# Side-chain changes in a minibinder against a hotdog fold thioesterase

A histidine in a loop supplies the only aromatic ring at this site on a hotdog fold thioesterase from *Brachybacterium*. The rest is mainly helical surface, rich in alanine and leucine, with some strand residues and scattered charges. The binder is a 65-residue minibinder that faces it with four strands and a loop.

Target sequence: MTSTDPHETSADDQAAAALAAGALHGTLSETMGMRCVRLGPDGGEMTMPVEGNLQPAGLLHGGATIALAETIGSMAALLQARAVHGDEALAVGTSISATHHRSGRSGIVTAHCRALHLGRQVASYLVEVVDEQERLLSTIQVSTMLLPPRG

Starting binder: MLEIFEIGDYLIILKEQNGKYFAVVLEYKPKLALGLKVISVKEVSKEEAEILKIILEYLEKEQNQ

Here is the predicted structure of the unmutated complex.
Amino acid sequence: MTSTDPHETSADDQAAAALAAGALHGTLSETMGMRCVRLGPDGGEMTMPVEGNLQPAGLLHGGATIALAETIGSMAALLQARAVHGDEALAVGTSISATHHRSGRSGIVTAHCRALHLGRQVASYLVEVVDEQERLLSTIQVSTMLLPPRG
Amino acid sequence: MLEIFEIGDYLIILKEQNGKYFAVVLEYKPKLALGLKVISVKEVSKEEAEILKIILEYLEKEQNQ
Repeated sequence: MTSTDPHETSADDQAAAALAAGALHGTLSETMGMRCVRLGPDGGEMTMPVEGNLQPAGLLHGGATIALAETIGSMAALLQARAVHGDEALAVGTSISATHHRSGRSGIVTAHCRALHLGRQVASYLVEVVDEQERLLSTIQVSTMLLPPRG
Repeated sequence: MLEIFEIGDYLIILKEQNGKYFAVVLEYKPKLALGLKVISVKEVSKEEAEILKIILEYLEKEQNQ
């Protein structure tokens, strides 16, 4: 969809999205077709095709949906860690909880990630994965621990 | 459009988003958690992106042989 949104993406948003694209290059996430649309410490948006990510019955694999949510959540958390602890800070996933409401069948799914809590030591996110008709497919909560650089 | 080129210690990305084109330069920094640092982000025209793609394809090829 070509956006008609008058809101202009900032240079910081483009830098973060490009960092994500660069980091995913040559990884499983790139193989799965994940594309970062927007990224900041408070969340972002990432897309993934249903094609190439099917489970044996021909529907979007629930595990692929969780991988998508973990990817966007982890990258947002890393940006939060860097904002509060500096560029060499780390973010470590502590839990992921998923509920799948509806099966993906075709097209592109979109993960909408938003922060539930942005602390100095903990960040948590809610990820809602939707299809092209904006129907909710899955809800995933991602919790992370933010670590200052070692030494 | 999303095109990624590895040239030396740099990763160069040409991307289109919402009808706008960007040229992004990243540097490999192994000690960072993602291994990359953003060096520059520049909005470019569609024509500039197409020309940059040709140049970057050539440079990547020459680096490899």

All structures here are computed, and each effect reflects a model's assessment of the predicted interface rather than a measurement. Every design is compared with its parent, the best design up to that point. Residues belong to the binder unless assigned to the target.

## 1. Met1Trp and Lys20Asn

Met1 only grazes target Arg35, and Lys20, on strand 3, has no stable contact. Met1Trp with Lys20Asn gives a far worse predicted binder. The model cannot place it confidently, a result these marginal contacts do not explain.

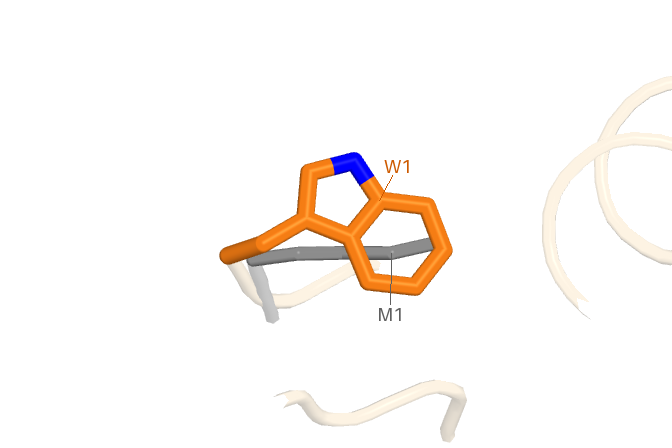
Met1Trp on the parent's pose, with the old side chain gray and the new orange; target residues, blue in close-ups, are too distant to appear. Dashes in these pictures mark polar contacts in a single prediction; the discussion ignores those that don't recur across predictions.

## 2. Ile13Val, Gln17Leu and Leu34Phe

On strand 2, Ile13 lies against target Ala18 and Ala21, and Gln17 hydrogen-bonds to target Gln14. In the loop, Leu34 touches target Leu19, Ala23 and Leu78. With Ile13Val, Gln17Leu and Leu34Phe, modelled binding rises, and this design becomes the parent.

Val13 retains target Ala18, while Leu17 meets target Thr9. Phe34 keeps the leucine's partners and adds target Leu39, Met75 and Leu79. The larger ring plausibly fills this hydrophobic patch better, though its contribution is not isolated.

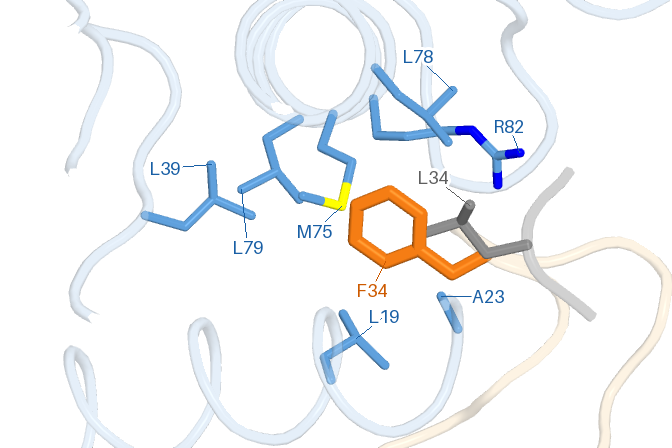
Leu34Phe among target Leu19, Ala23, Leu39, Met75, Leu78 and Leu79.

## 3. Leu32Ile and Phe34Tyr

Loop residue Leu32 rests on target Asp87, and Phe34 occupies the hydrophobic patch. In the Leu32Ile, Phe34Tyr variant, predicted recognition is poorer than in the parent. Ile32 keeps its contact, but Tyr34 loses target Leu19, Leu39 and Leu79. A hydroxyl may be hard to accommodate among nonpolar side chains.

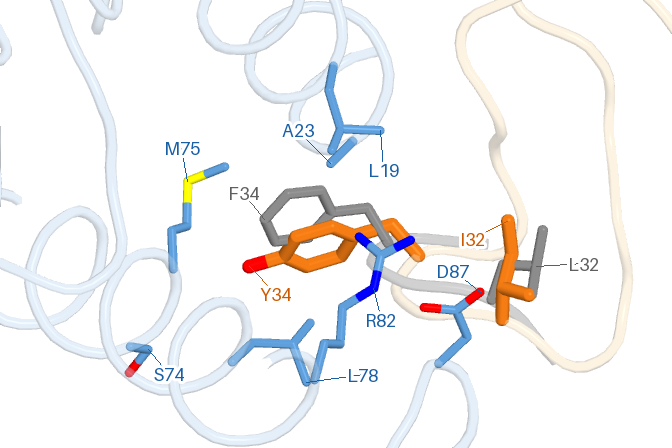
Phe34Tyr and Leu32Ile near target Leu19, Met75, Leu78 and Asp87.

## 4. Phe22Ala and Ala33His

Phe22, on strand 3, covers target Thr9 and Gln14, while Ala33 in the loop touches target Leu78 and Arg82. For Phe22Ala with Ala33His, the model expects binding to fall. Ala22 loses target Thr9, His33 exchanges target Arg82 for Leu90, and Phe34 slips off target Leu79. Either the missing ring or the bulkier loop could be responsible.

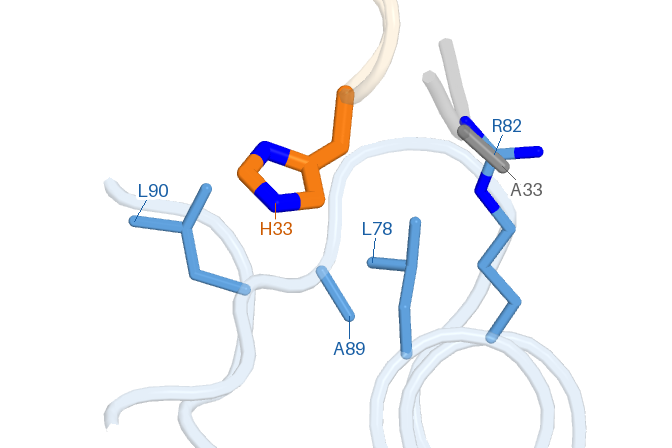
Ala33His beside target Leu78, Arg82 and Leu90.

## 5. Lys31Val and Ala33Pro

Lys31 lies against target Glu88 and hydrogen-bonds through its backbone to target Arg82, which Ala33 also touches. Introduced together, Lys31Val and Ala33Pro are a large setback for predicted binding. No reliable pose emerges. Valine removes a positive charge near an acidic residue, and proline restricts the backbone, so either might disrupt the loop.

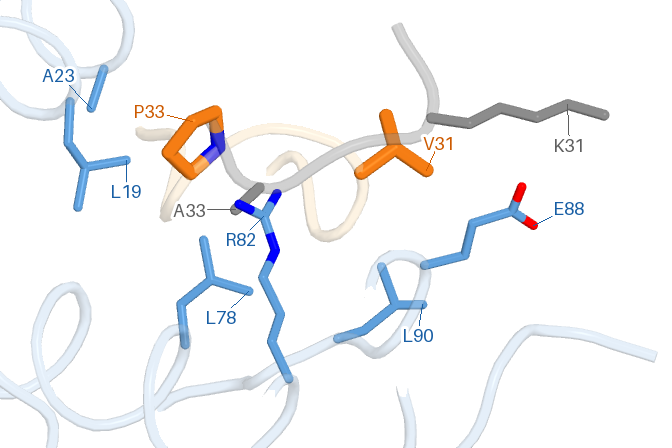
Ala33Pro and Lys31Val near target Leu78, Arg82 and Glu88.

## 6. Glu6Ala, Val24Ile and Leu32Tyr

Glu6, on strand 1, brushes target His25. Val24, on strand 3, sits on target Ala18, and Leu32 meets target Asp87. Glu6Ala, Val24Ile and Leu32Tyr make a much worse binder in the model. Its placement is uncertain. Isoleucine might crowd the target helix, but the changes cannot be separated.

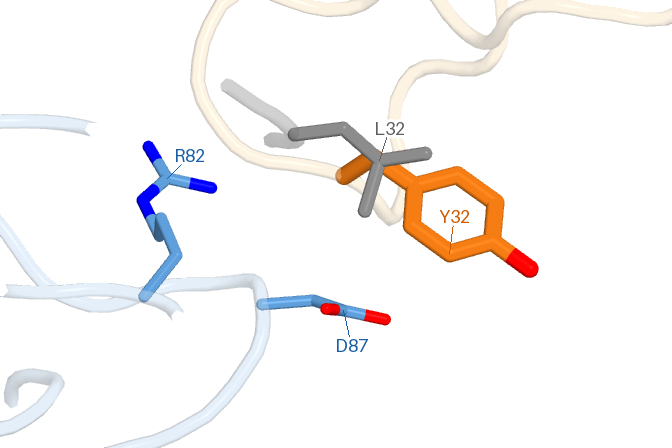
Leu32Tyr on the parent's pose, with target Arg82 and Asp87.

## 7. Val13Glu, Phe22Leu and Leu32Ile

Val13 contacts target Ala18, Phe22 target Thr9 and Gln14, and Leu32 target Asp87. With Val13Glu, Phe22Leu and Leu32Ile, computed binding drops. Glu13 adds a hydrogen bond to the backbone of target Gly22, and Ile32 stays on target Asp87, but Leu22 loses target Thr9 and strand 1 sheds contacts. The new bond may not repay the cost of putting a carboxylate against a nonpolar surface.

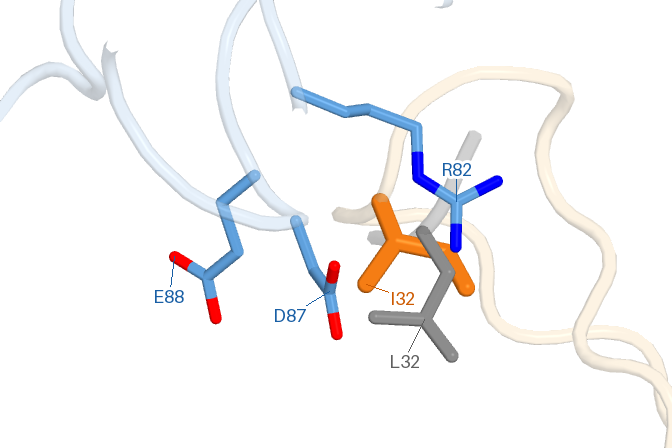
Leu32Ile with target Arg82, Asp87 and Glu88.

## 8. Phe22His and Leu32Tyr

Phe22 spans target Thr9 and Gln14, and Leu32 leans on target Asp87. In the Phe22His, Leu32Tyr variant, predicted recognition about equals that of the parent, which is retained. His22 keeps only target Gln14, and the Tyr32 backbone hydrogen-bonds to target Arg82. Tyrosine is tolerated here, so it is unlikely to explain design 6 alone.

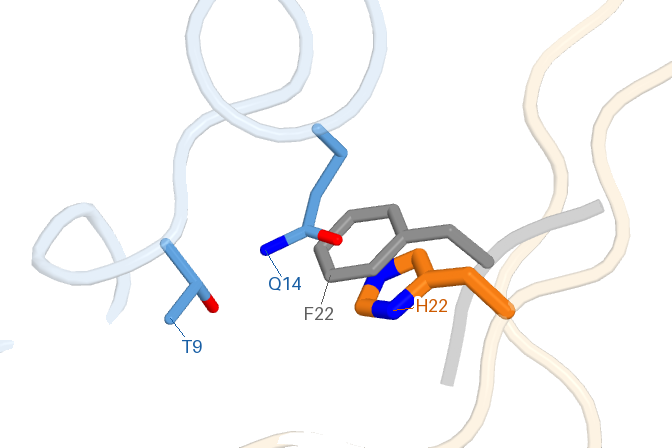
Phe22His with target Thr9 and Gln14.

## 9. Lys15Tyr and Ala33Glu

Lys15, on strand 2, hydrogen-bonds to target Gln14, and Ala33 touches target Leu78 and Arg82. For Lys15Tyr with Ala33Glu, binding is expected to fall. Tyr15 covers target Gln14, Ala17 and Ala18 and bonds to the backbone of that glutamine. Glu33 trades target Leu78 for Leu79 and forms no salt bridge with target Arg82, while Leu32 leaves target Asp87. Disturbance of the loop may outweigh the added packing.

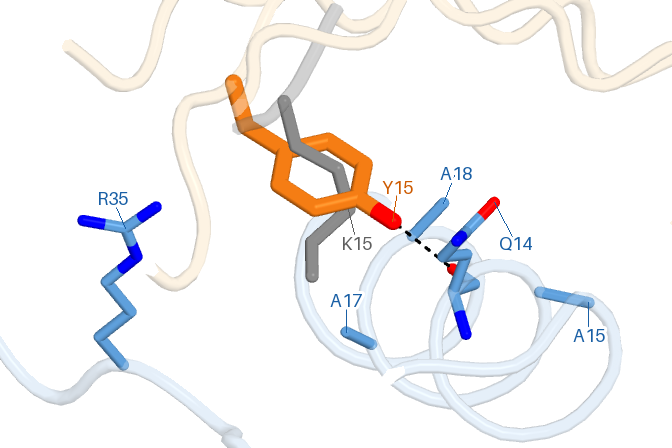
Lys15Tyr over target Gln14, Ala17 and Ala18.

## 10. Leu2Arg and Ile4Val

On strand 1, Leu2 lies against target Arg35, and Ile4 against target Ala21 and His25. Leu2Arg and Ile4Val together improve predicted binding, and both are carried forward.

Val4 keeps the same partners, and Arg2 has no persistent contact. The gains lie elsewhere: Glu3 forms a salt bridge with target Arg35, Leu11 reaches target His25, and Lys15 bonds to the backbone of target Cys36. The benefit may come indirectly, from the sheet settling differently.

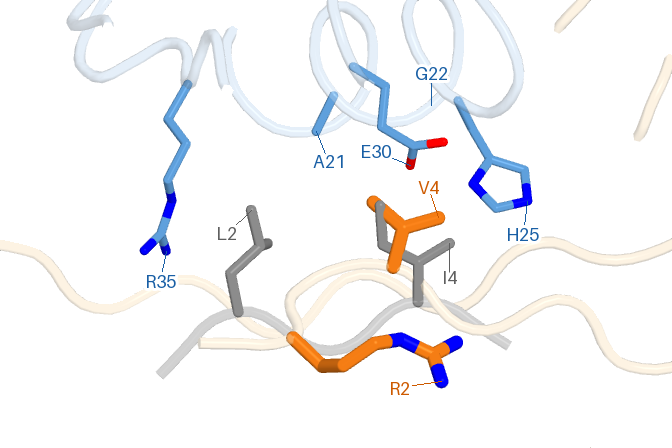
Ile4Val and Leu2Arg near target Ala21, His25 and Arg35.

## 11. Lys15Phe and Leu17Gln

Lys15 now bonds to the backbone of target Cys36, and Leu17 rests on target Gln14. Lys15Phe with Leu17Gln yields a worse predicted binder. Phe15 meets target Gln14 and Ala18, but Gln17 only skims target Gln14 and Val37, and the Glu3 salt bridge disappears. Position 17 may need more nonpolar surface than glutamine offers.

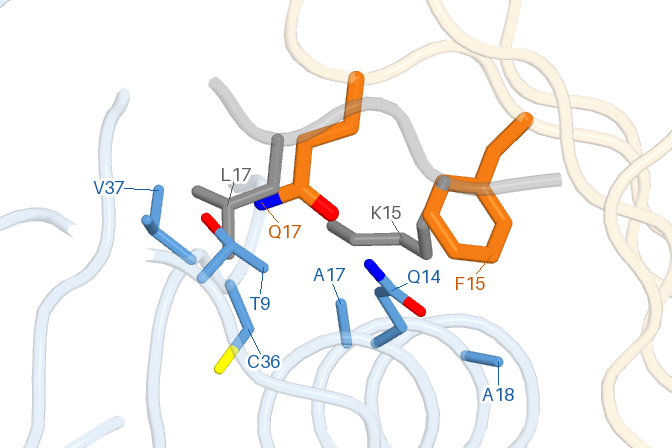
Lys15Phe and Leu17Gln near target Gln14, Ala18, Cys36 and Val37.

## 12. Lys15Phe, Leu32Ala and Ile51Lys

Lys15 bonds to target Cys36 and Leu32 touches target Asp87, whereas Ile51, in the binder's helix, has no lasting target contact. With Lys15Phe, Leu32Ala and Ile51Lys, modelled binding drops sharply.

Phe15 covers target Gln14, Ala17 and Ala18, and the Ala32 backbone bonds to target Arg82. The Glu3 salt bridge is again lost, but the contacts hardly explain so large a fall. Lys51 stays clear of the target and might instead unsettle the binder's fold.

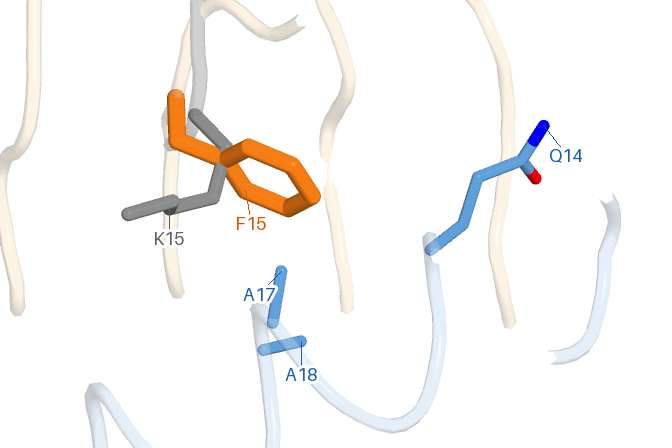
Lys15Phe with target Gln14, Ala17 and Ala18, the parent laid onto the new pose.

## 13. Phe22Tyr, Ala33Gly and Phe34Glu

Phe22 touches target Gln14, Ala33 meets target Leu78 and shares a backbone hydrogen bond with target Asp87, and Phe34 fills the hydrophobic patch. In the Phe22Tyr, Ala33Gly, Phe34Glu variant, predicted recognition is far poorer than in the parent. The model finds no convincing placement. A charge among leucines and methionine is the likeliest cause, although glycine may also loosen the loop.

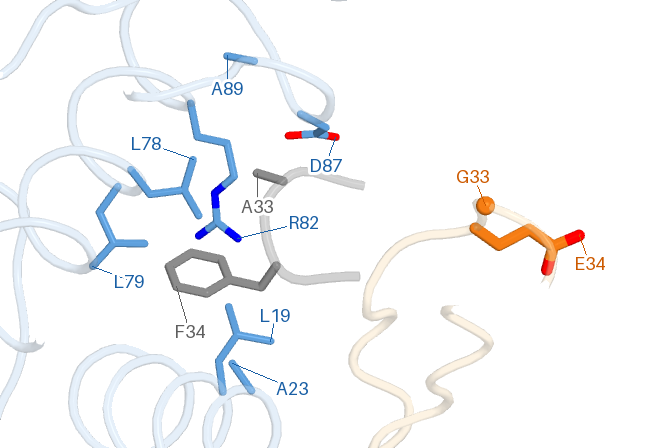
Phe34Glu and Ala33Gly on the parent's pose, near target Leu19, Leu78, Leu79 and Asp87.

## 14. Val4Thr and Lys15His

Val4 contacts target Ala21 and His25, and Lys15 bonds to the backbone of target Cys36. For Val4Thr with Lys15His, the model expects binding to fall steeply. Thr4 loses target Ala21, His15 barely reaches the target, and both the Glu3 salt bridge and the Ala33 backbone bond vanish. These small polar side chains seem poorly suited to the alanine-rich helix.

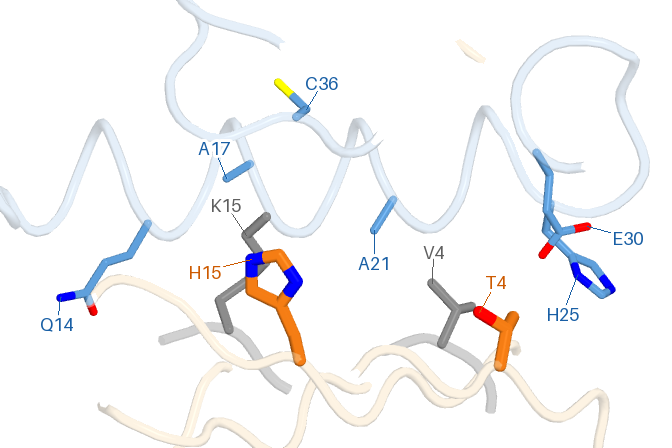
Lys15His and Val4Thr near target Ala17, Ala21, His25 and Cys36.

## 15. Lys31Leu and Leu36Ile

Lys31 lightly touches target Glu88, and Leu36, on strand 4, lies over target Leu19, Gly22 and Ala23. Together, Lys31Leu and Leu36Ile are a major setback for predicted binding. As in design 5, which also replaces Lys31, no dependable pose is found. The lost charge may matter, or isoleucine's branch near the backbone may fit the helix badly.

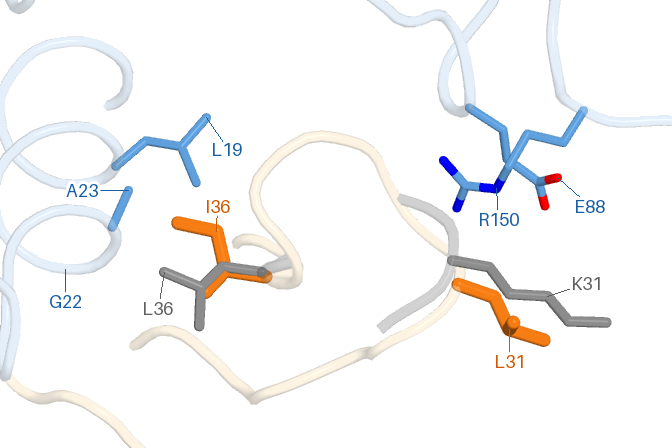
Leu36Ile and Lys31Leu on the parent's pose, near target Leu19, Gly22, Ala23 and Glu88.

## 16. Lys15Phe and Val24Ala

Lys15 bonds to target Cys36, and Val24, on the adjacent strand, sits on target Ala18. Lys15Phe with Val24Ala gives a better predicted binder, which becomes the parent.

Phe15 covers target Gln14, Ala17 and Ala18, while Ala24 scarcely touches that last alanine. Arg2 reaches target Ala21 and Arg35, and the Glu3 salt bridge proves dispensable. Since Phe15 also appears in the weaker designs 11 and 12, its value seems to depend on context. Ala24 may make room for the ring.

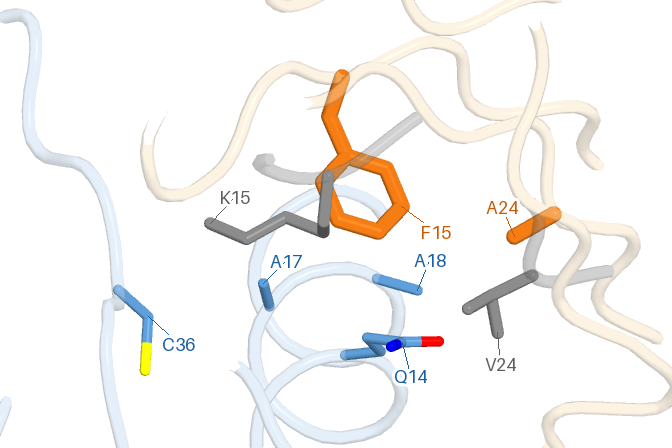
Lys15Phe and Val24Ala with target Gln14, Ala17, Ala18 and Cys36.

## 17. Leu26Gln and Val38Leu

Leu26, on strand 3, touches target Ala18, and Val38, on strand 4, touches target Leu19. With Leu26Gln and Val38Leu, computed binding drops markedly. Gln26 bonds to the backbone of target Ala18 and meets target Leu19, and Leu38 adds target Ala15, but Leu36 loses target Ala23. A buried amide or extra bulk may spoil the close fit despite the new contacts.

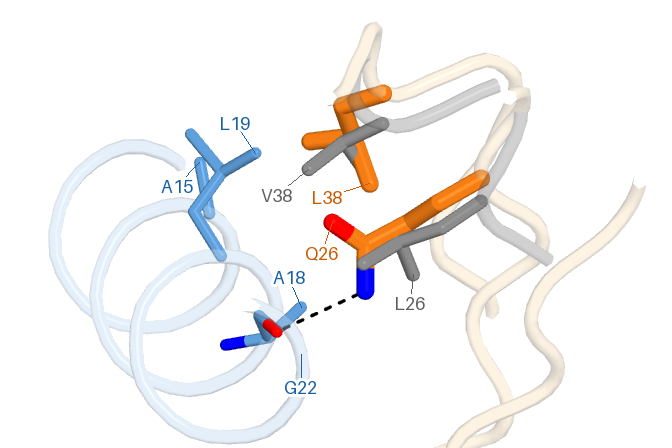
Leu26Gln and Val38Leu against target Ala15, Ala18, Leu19 and Gly22.

## 18. Leu17Tyr, Tyr28Lys and Leu32Ala

Leu17 touches target Thr9, Asp13 and Val37. Tyr28, on strand 3, has no regular target contact, and the Leu32 backbone bonds to target Arg82. In the Leu17Tyr, Tyr28Lys, Leu32Ala variant, predicted recognition improves on the parent, and all three changes are kept.

Tyr17 lies against target Asp13, Gln14, Ala17 and Val37 and hydrogen-bonds to that valine's backbone. Lys28 stays off the target, and Ala32 preserves the backbone bond. The tyrosine, offering both a ring and a hydroxyl, is the likeliest contributor, though it is never tested alone.

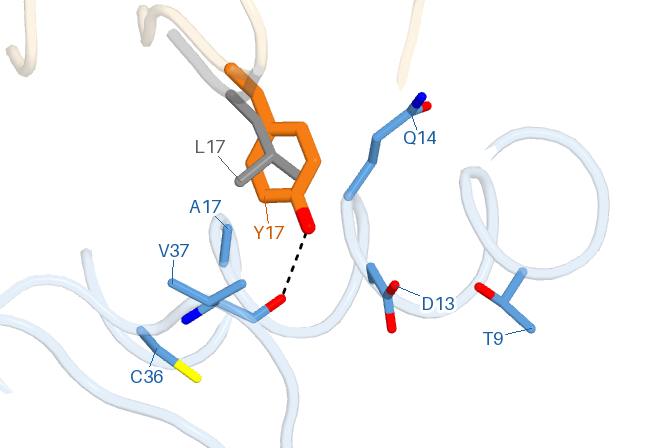
Leu17Tyr with target Asp13, Gln14, Ala17 and Val37.

## What the target asks of a binder

Design 18 is the best overall, with a confidently modelled interface and far better predicted binding than the start. It carries Leu2Arg, Ile4Val, Ile13Val, Lys15Phe, Gln17Tyr, Val24Ala, Tyr28Lys, Leu32Ala and Leu34Phe.

Final binder: MREVFEIGDYLIVLFEYNGKYFAAVLEKKPKAAFGLKVISVKEVSKEEAEILKIILEYLEKEQNQ

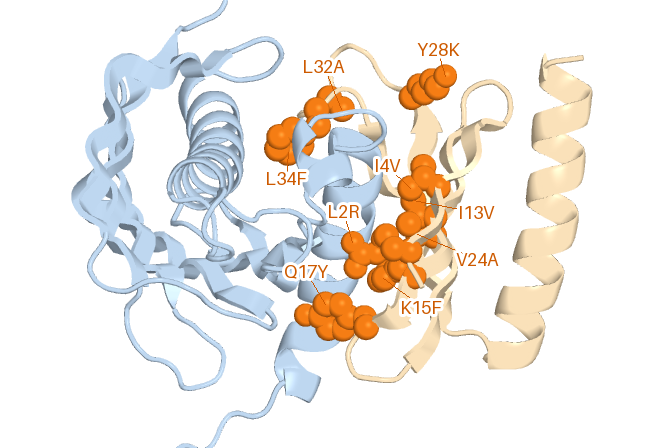
The final complex, with the target pale blue, the binder pale orange and side chains that differ from the start as orange spheres.

Because the changes come in groups, preferences at single positions remain inferences. The predictions favor phenylalanine at binder position 34, in the patch formed by target Leu19, Ala23, Leu39, Met75, Leu78 and Leu79. Along the alanine-rich helix they favor a close nonpolar fit from Val4, Leu11, Leu26, Leu36 and Val38, with Phe15 accompanied by the small Ala24. Position 17 is best served by tyrosine, which can both pack and reach the target backbone.

In the loop, the predictions favor Lys31, which finally forms a salt bridge with target Glu88, and alanine at 33. Position 32 is more permissive, probably because its bond to target Arg82 uses the backbone. They disfavor polar or charged replacements at 4, 13, 26 and 34, nonpolar replacements for Lys31, and exchanging Ala33 for a larger, more rigid or more flexible residue.